A cysteine on a largely hydrophobic strand was the most distinctive residue of the site on the target, a GIY-YIG domain-containing protein from Alteromonadaceae. The binder was a 65-residue minibinder that met this site with two helices. All structures and outcomes described here are computational predictions, and none comes from an assay.

Target sequence (possibly one domain of the protein): MNQKNSDKPWFIYLIKNKLNQLYCGITVDVQRRFFEHASNSPKCAKALKGKGPLLLVFCARIGNQSEALKLERWLKKQTRQYKNKLVAGMLVLPVEHELLGSQAIQENTNLKITPQ

Starting binder: QKPSEHFVEIARQSLRYLLKKSSKEKFREHFEAYREIFIKLGLEKEWEELEKEIKKEEEFLELLQ

Predicted starting complex, target first:
Amino acid sequence: MNQKNSDKPWFIYLIKNKLNQLYCGITVDVQRRFFEHASNSPKCAKALKGKGPLLLVFCARIGNQSEALKLERWLKKQTRQYKNKLVAGMLVLPVEHELLGSQAIQENTNLKITPQ
Amino acid sequence: QKPSEHFVEIARQSLRYLLKKSSKEKFREHFEAYREIFIKLGLEKEWEELEKEIKKEEEFLELLQ
């Protein structure tokens, strides 16, 4: 029995490639997915292959997969100017979300003894 | 949380991950690419602070070799 969708939040993210193009994706594990792209692994998206260095420039926790998929589809339709403003923090996503960083700060505080 | 703090945290996590997981050459490429974006976004002060953190960790990892 698979319980993965009910237990895991999904994130939406933007990656900038060497050609200054933005790639939009969703995942349950942002750093793993970013590394898969950045290392040009077999799991790297075809649109990103060979276009390194890749830079993660935006990431937000959304919720379940359905919400993240809808947001991904919507974000892909927005202009480059809209995405630039989103990355710069001049706009917020049109749904409830949490920017990456607040959860990591809390976990580090609770477990900090040596570098994690 | 300020938007610049979010971007800095993304870059920090990504660079620290690459420092440990990639070749020095690949890491340096990403390091320079982030620096350029920080400058373009007007975040030079934030880059200087992040750069110091990353250089310190890089030097520490070199000592372990």

The target strand ran from L55 to that cysteine, C59. In the binder's first helix, I10 lay against target L56 through C59, and F7 against V57. Binder H6 hydrogen-bonded to the backbone of target C59 and L100, while binder S14, Y17, L18 and K21 covered a target helix bearing Q31, F34 and F35. From the binder's second helix, H30 and Y34 hydrogen-bonded to the target backbone at L54 and L56, respectively, and A33 and I37 rested on target L55. Each variant was compared with the parent, meaning the best design up to that point.

S14H, in the binder's first helix, reduced predicted binding. The serine had sat against target F34, and the model could not place the histidine variant with confidence. A ring may have been too bulky for the space a serine occupied.

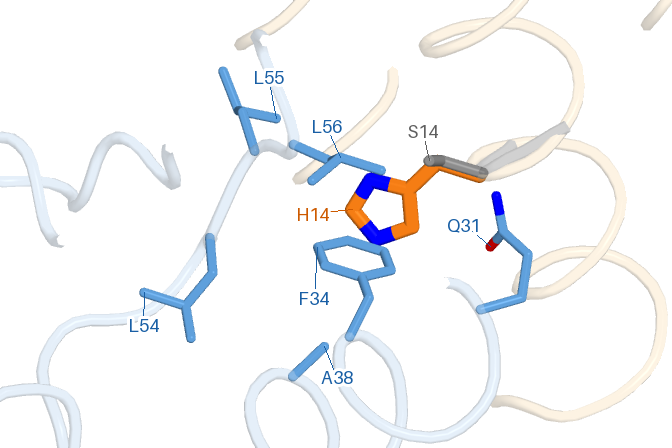
S14H laid onto the parent's pose near target Q31, F34 and L56, with the old side chain gray, the new one orange and target residues blue. Here and below, any dashes link polar atoms that lie close in one sampled model; only those that persist from model to model count as bonds in the text.

With Y34W in the second helix, the binder ranked worse. The tyrosine had combined packing against target L55 with a hydrogen bond to the L56 backbone. No reliable pose emerged for the variant, but tryptophan is larger and lacks the hydroxyl, so it probably could not reproduce that arrangement.

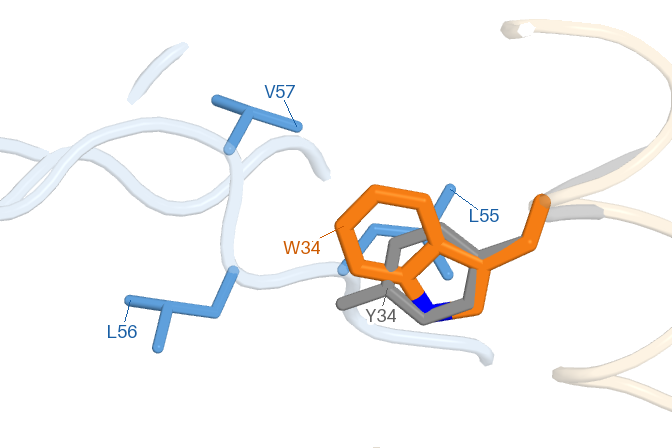
Y34W laid onto the parent's pose, beside target L55, L56 and V57.

H6Y, early in the first helix, was computed to be unfavorable. Besides its hydrogen bonds, the histidine had nestled among target C59, L99 and L100. The variant's placement was uncertain, and one possible reason is that the longer tyrosine did not fit between strand and loop.

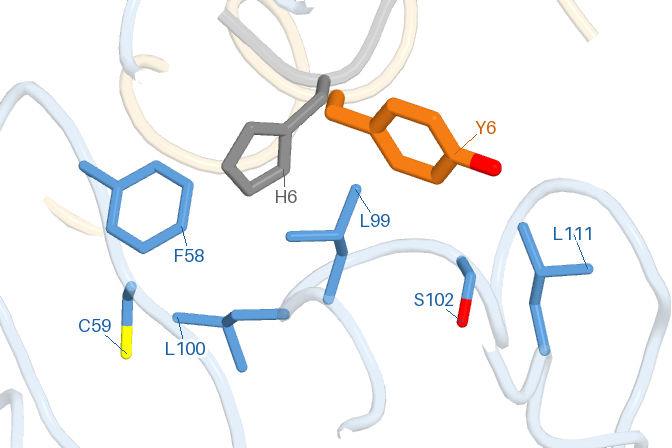
H6Y with target F58, C59, L99 and L100.

Y34I made the binder less likely to bind, by the model. Isoleucine is hydrophobic enough for target L55, but it is short, branched near the backbone and unable to replace the tyrosine's hydrogen bond to L56. This explanation rests on chemistry alone, since the variant had no dependable pose.

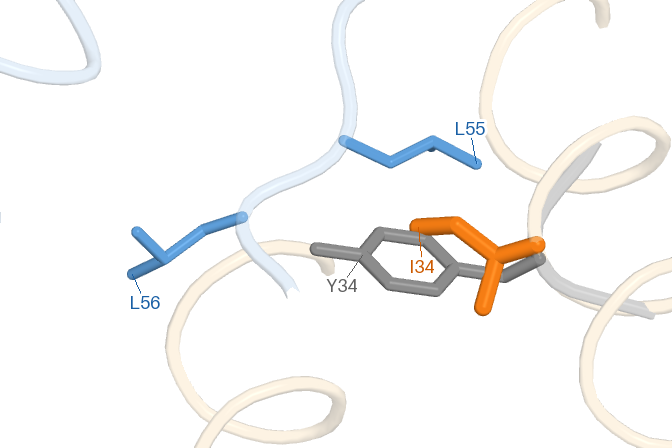
Y34I superimposed on the parent's pose, next to target L55 and L56.

Predicted binding was essentially unchanged by F7R in the first helix. The phenylalanine's contact with target V57 gave way to a hydrogen bond from arginine to the backbone of target V87, and binder I37 lost touch with target K16. Gains and losses may have balanced, and the mutation was not kept.

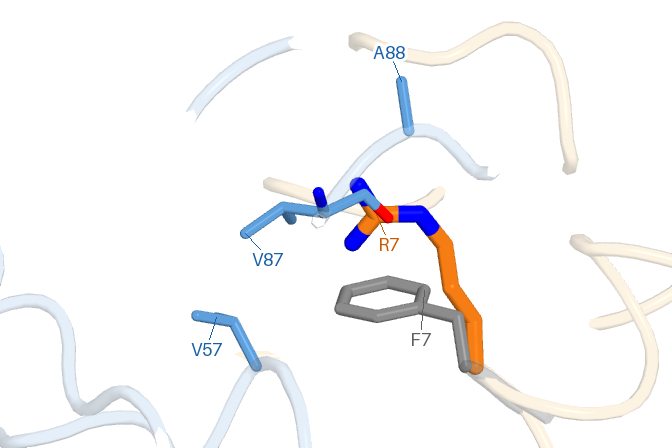
F7R with target V57, V87 and A88.

K21F, at the end of the first helix, ranked level with the parent. The new ring lay against target F35 as the lysine had, and the contact between binder I37 and target K16 again disappeared. An aromatic partner for F35 apparently offered no net advantage over the lysine's hydrocarbon stem, and K21 stayed.

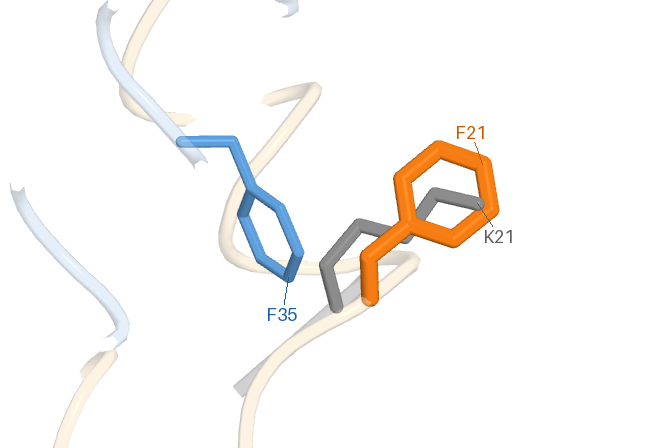
K21F beside target F35.

The second-helix mutation A33Q lowered predicted binding. Alanine had fitted against target P53 and L55, whereas the glutamine variant could not be positioned reliably. The helix probably approached the target too closely here to accommodate a long polar side chain.

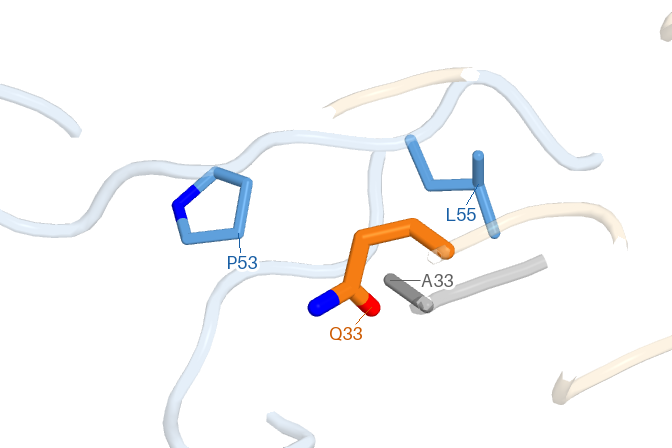
A33Q with target P53 and L55.

I10F, in the middle of the first helix, ranked worse. The isoleucine had been seated along the target strand, touching L56, V57, F58 and C59. The model settled on no clear pose with phenylalanine, which suggests that shape mattered in this spot as well as hydrophobicity.

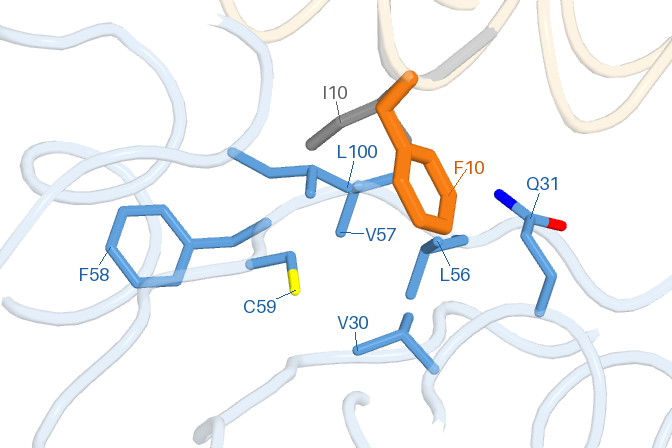
I10F laid onto the parent's pose, among target L56, V57, F58 and C59.

I37D, in the second helix, greatly improved predicted binding. Isoleucine had merely leaned on target K16 and L55, while aspartate formed a salt bridge with K16 and still touched L55. Giving the lysine's positive charge a partner is the likeliest explanation, although a hydrogen bond also appeared between binder S14 and target Q31 and may have contributed. This variant became the parent.

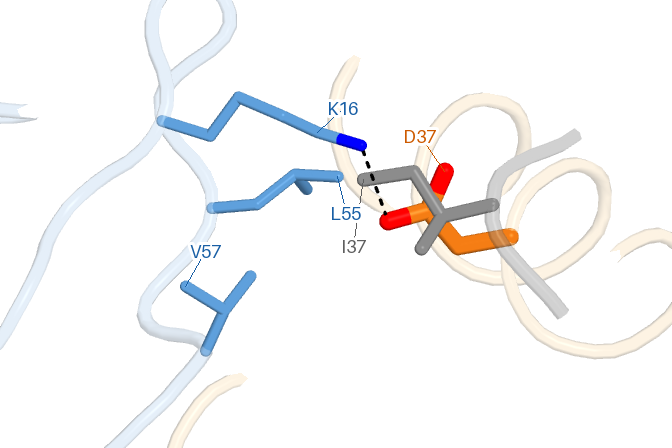
I37D with target K16, L55 and V57.

S22M, in the loop after the first helix, was computed to be strongly favorable. The serine had only grazed target F35, but methionine reached A38 on the same target helix. Its long, flexible, nonpolar side chain plausibly extended the buried surface at the edge of the interface. The parent now carried both I37D and S22M.

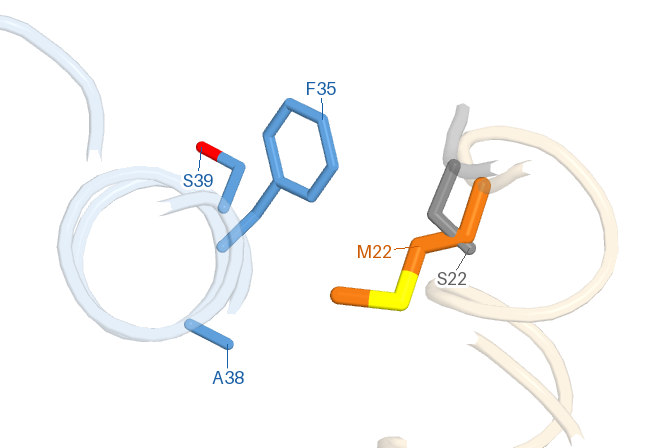
S22M with target F35, A38 and S39.

The E9P variant, altered within the first helix, was less likely to bind, by the model. Proline touched target G101 as glutamate had, but binder P3 lost its contact with target G89, and binder H6 lost its hydrogen bond and packing with C59. Binder Q13 gained a hydrogen bond and packing with target Q31. Proline lacks the amide hydrogen that a helix uses, so these scattered changes may reflect a distorted or shifted helix.

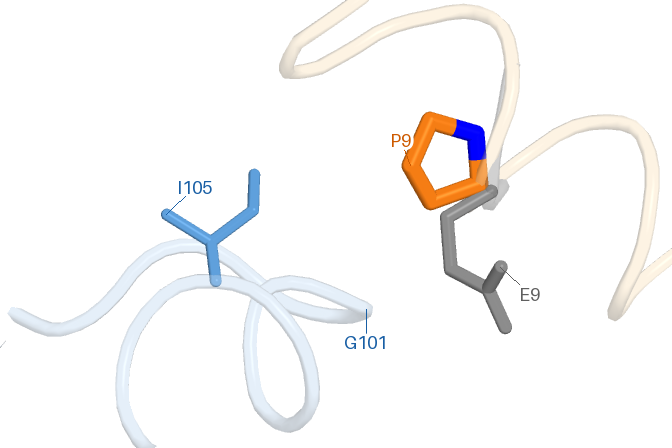
E9P near target G101 and I105.

H6L left predicted binding about where it was. Leucine kept the contact with target L99 but gave up the histidine's packing and hydrogen bonds at C59 and L100. Those bonds therefore seemed dispensable in this parent. Taken with H6Y, which was tried on the starting design, the result suggests that size mattered more than polarity here. The parent retained histidine.

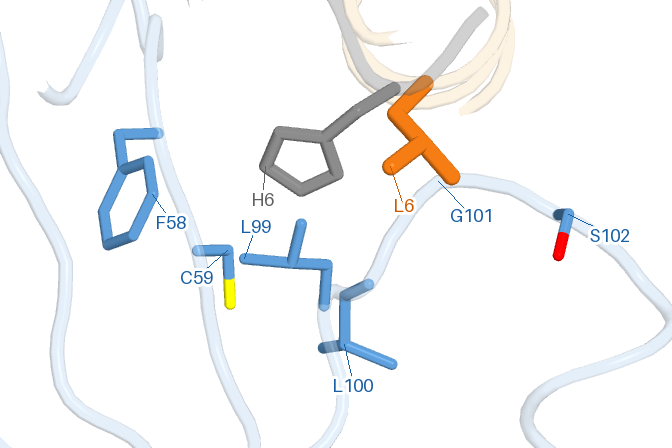
H6L with target C59, L99 and L100.

P3Y, at the start of the first helix, was computed to be neutral. Proline had touched target A88 and G89, and tyrosine kept these contacts while adding V87. The extra contact at this rim brought no evident benefit, and the mutation was not carried forward.

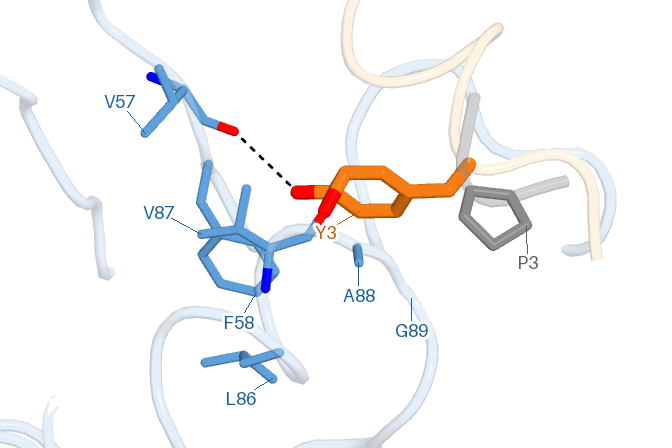
P3Y with target V87, A88 and G89.

At the binder's N-terminus, Q1A ranked much the same as the parent and was not adopted. Glutamine had only brushed target L99 and G101, and alanine made similarly faint contact with S102. Neither side chain appeared to be a working part of the interface.

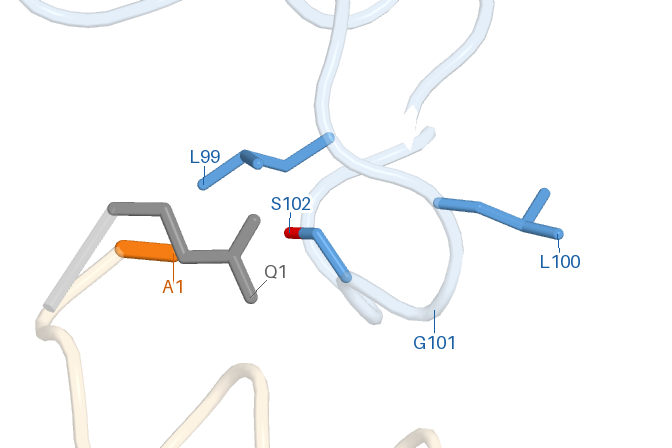
Q1A near target L99, G101 and S102.

Predicted binding was reduced by Q13M in the first helix. The glutamine had made only marginal contact with target Q31, L100 and I105. Methionine packed against Q31 and L100, but the hydrogen bond from binder S14 to target Q31 was lost. The added packing may have come at the expense of a more useful polar interaction.

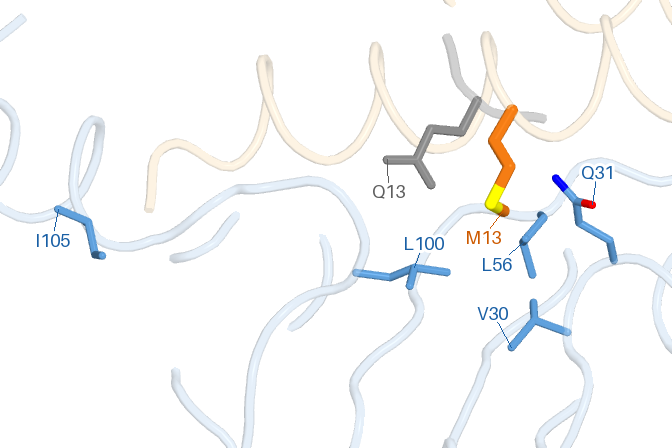
Q13M with target Q31, L100 and I105.

Y34M ranked far worse than the parent. Methionine still lay against target L55, but the hydrogen bond to the L56 backbone was gone. Hydrophobic contact alone seemed insufficient at this position, in line with Y34I, though the loss of the rigid ring could also have counted.

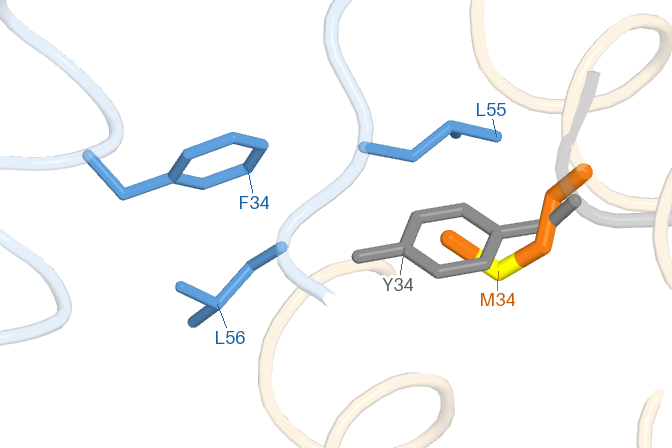
Binder mutation Y34M with target F34, L55 and L56.

Y34R was computed to be unfavorable. Arginine preserved both the packing against target L55 and the hydrogen bond to the L56 backbone, so the contacts did not explain the drop. Its flexibility or positive charge may have carried a cost. The penalty was smaller than for methionine, consistent with the hydrogen bond supplying part of the tyrosine's value.

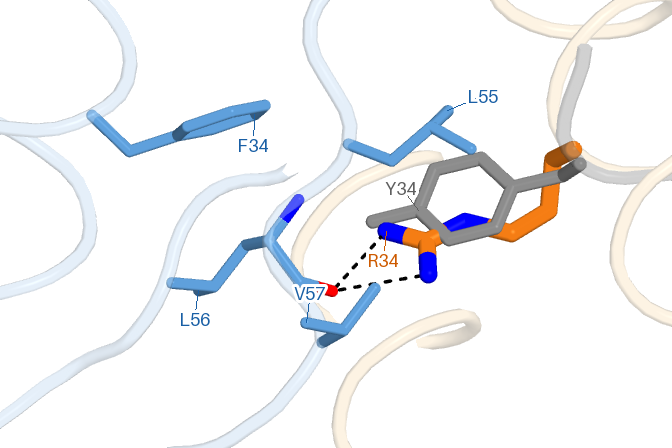
Binder mutation Y34R with target F34, L55, L56 and V57.

The best design overall carried I37D and S22M. It ranked far better than the starting binder, and its interface was predicted with confidence.

Final binder: QKPSEHFVEIARQSLRYLLKKMSKEKFREHFEAYREDFIKLGLEKEWEELEKEIKKEEEFLELLQ

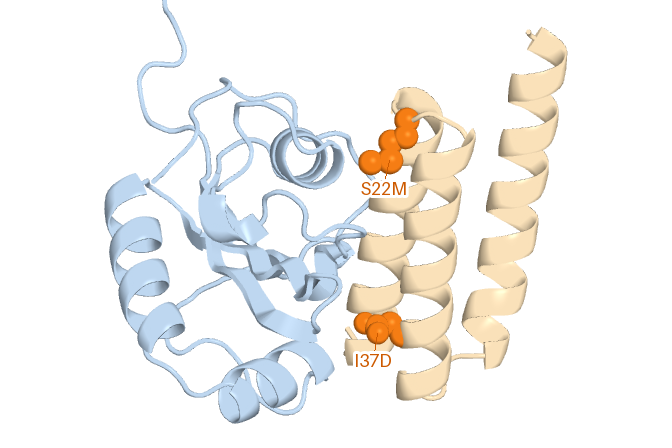
The final complex, with the target pale blue, the binder pale orange and the side chains introduced by I37D and S22M as orange spheres.

The predictions favored a binder that covered the target's hydrophobic strand and neighboring helix, with an acidic side chain at binder position 37 to pair with target K16 and a long nonpolar one at position 22 to reach target A38. At binder position 34 they preferred tyrosine, with its ring on target L55 and its hydrogen bond to the L56 backbone, over tryptophan, isoleucine, methionine and arginine. They also favored compact residues where the surfaces met closely: binder I10 on the strand, A33 against target P53 and L55, and S14 beside target F34 and Q31. Binder Y17, L18 and H30 also lined the interface, but were never varied.

Binder positions 1, 3, 7 and 21 each accepted the one substitution tried without a gain, and position 6 accepted leucine in place of histidine. The changes to avoid, by these predictions, were larger side chains at positions 6, 10, 14 and 33, a proline inside the first helix at position 9, and a methionine at position 13, where extra packing coincided with the loss of a neighboring hydrogen bond.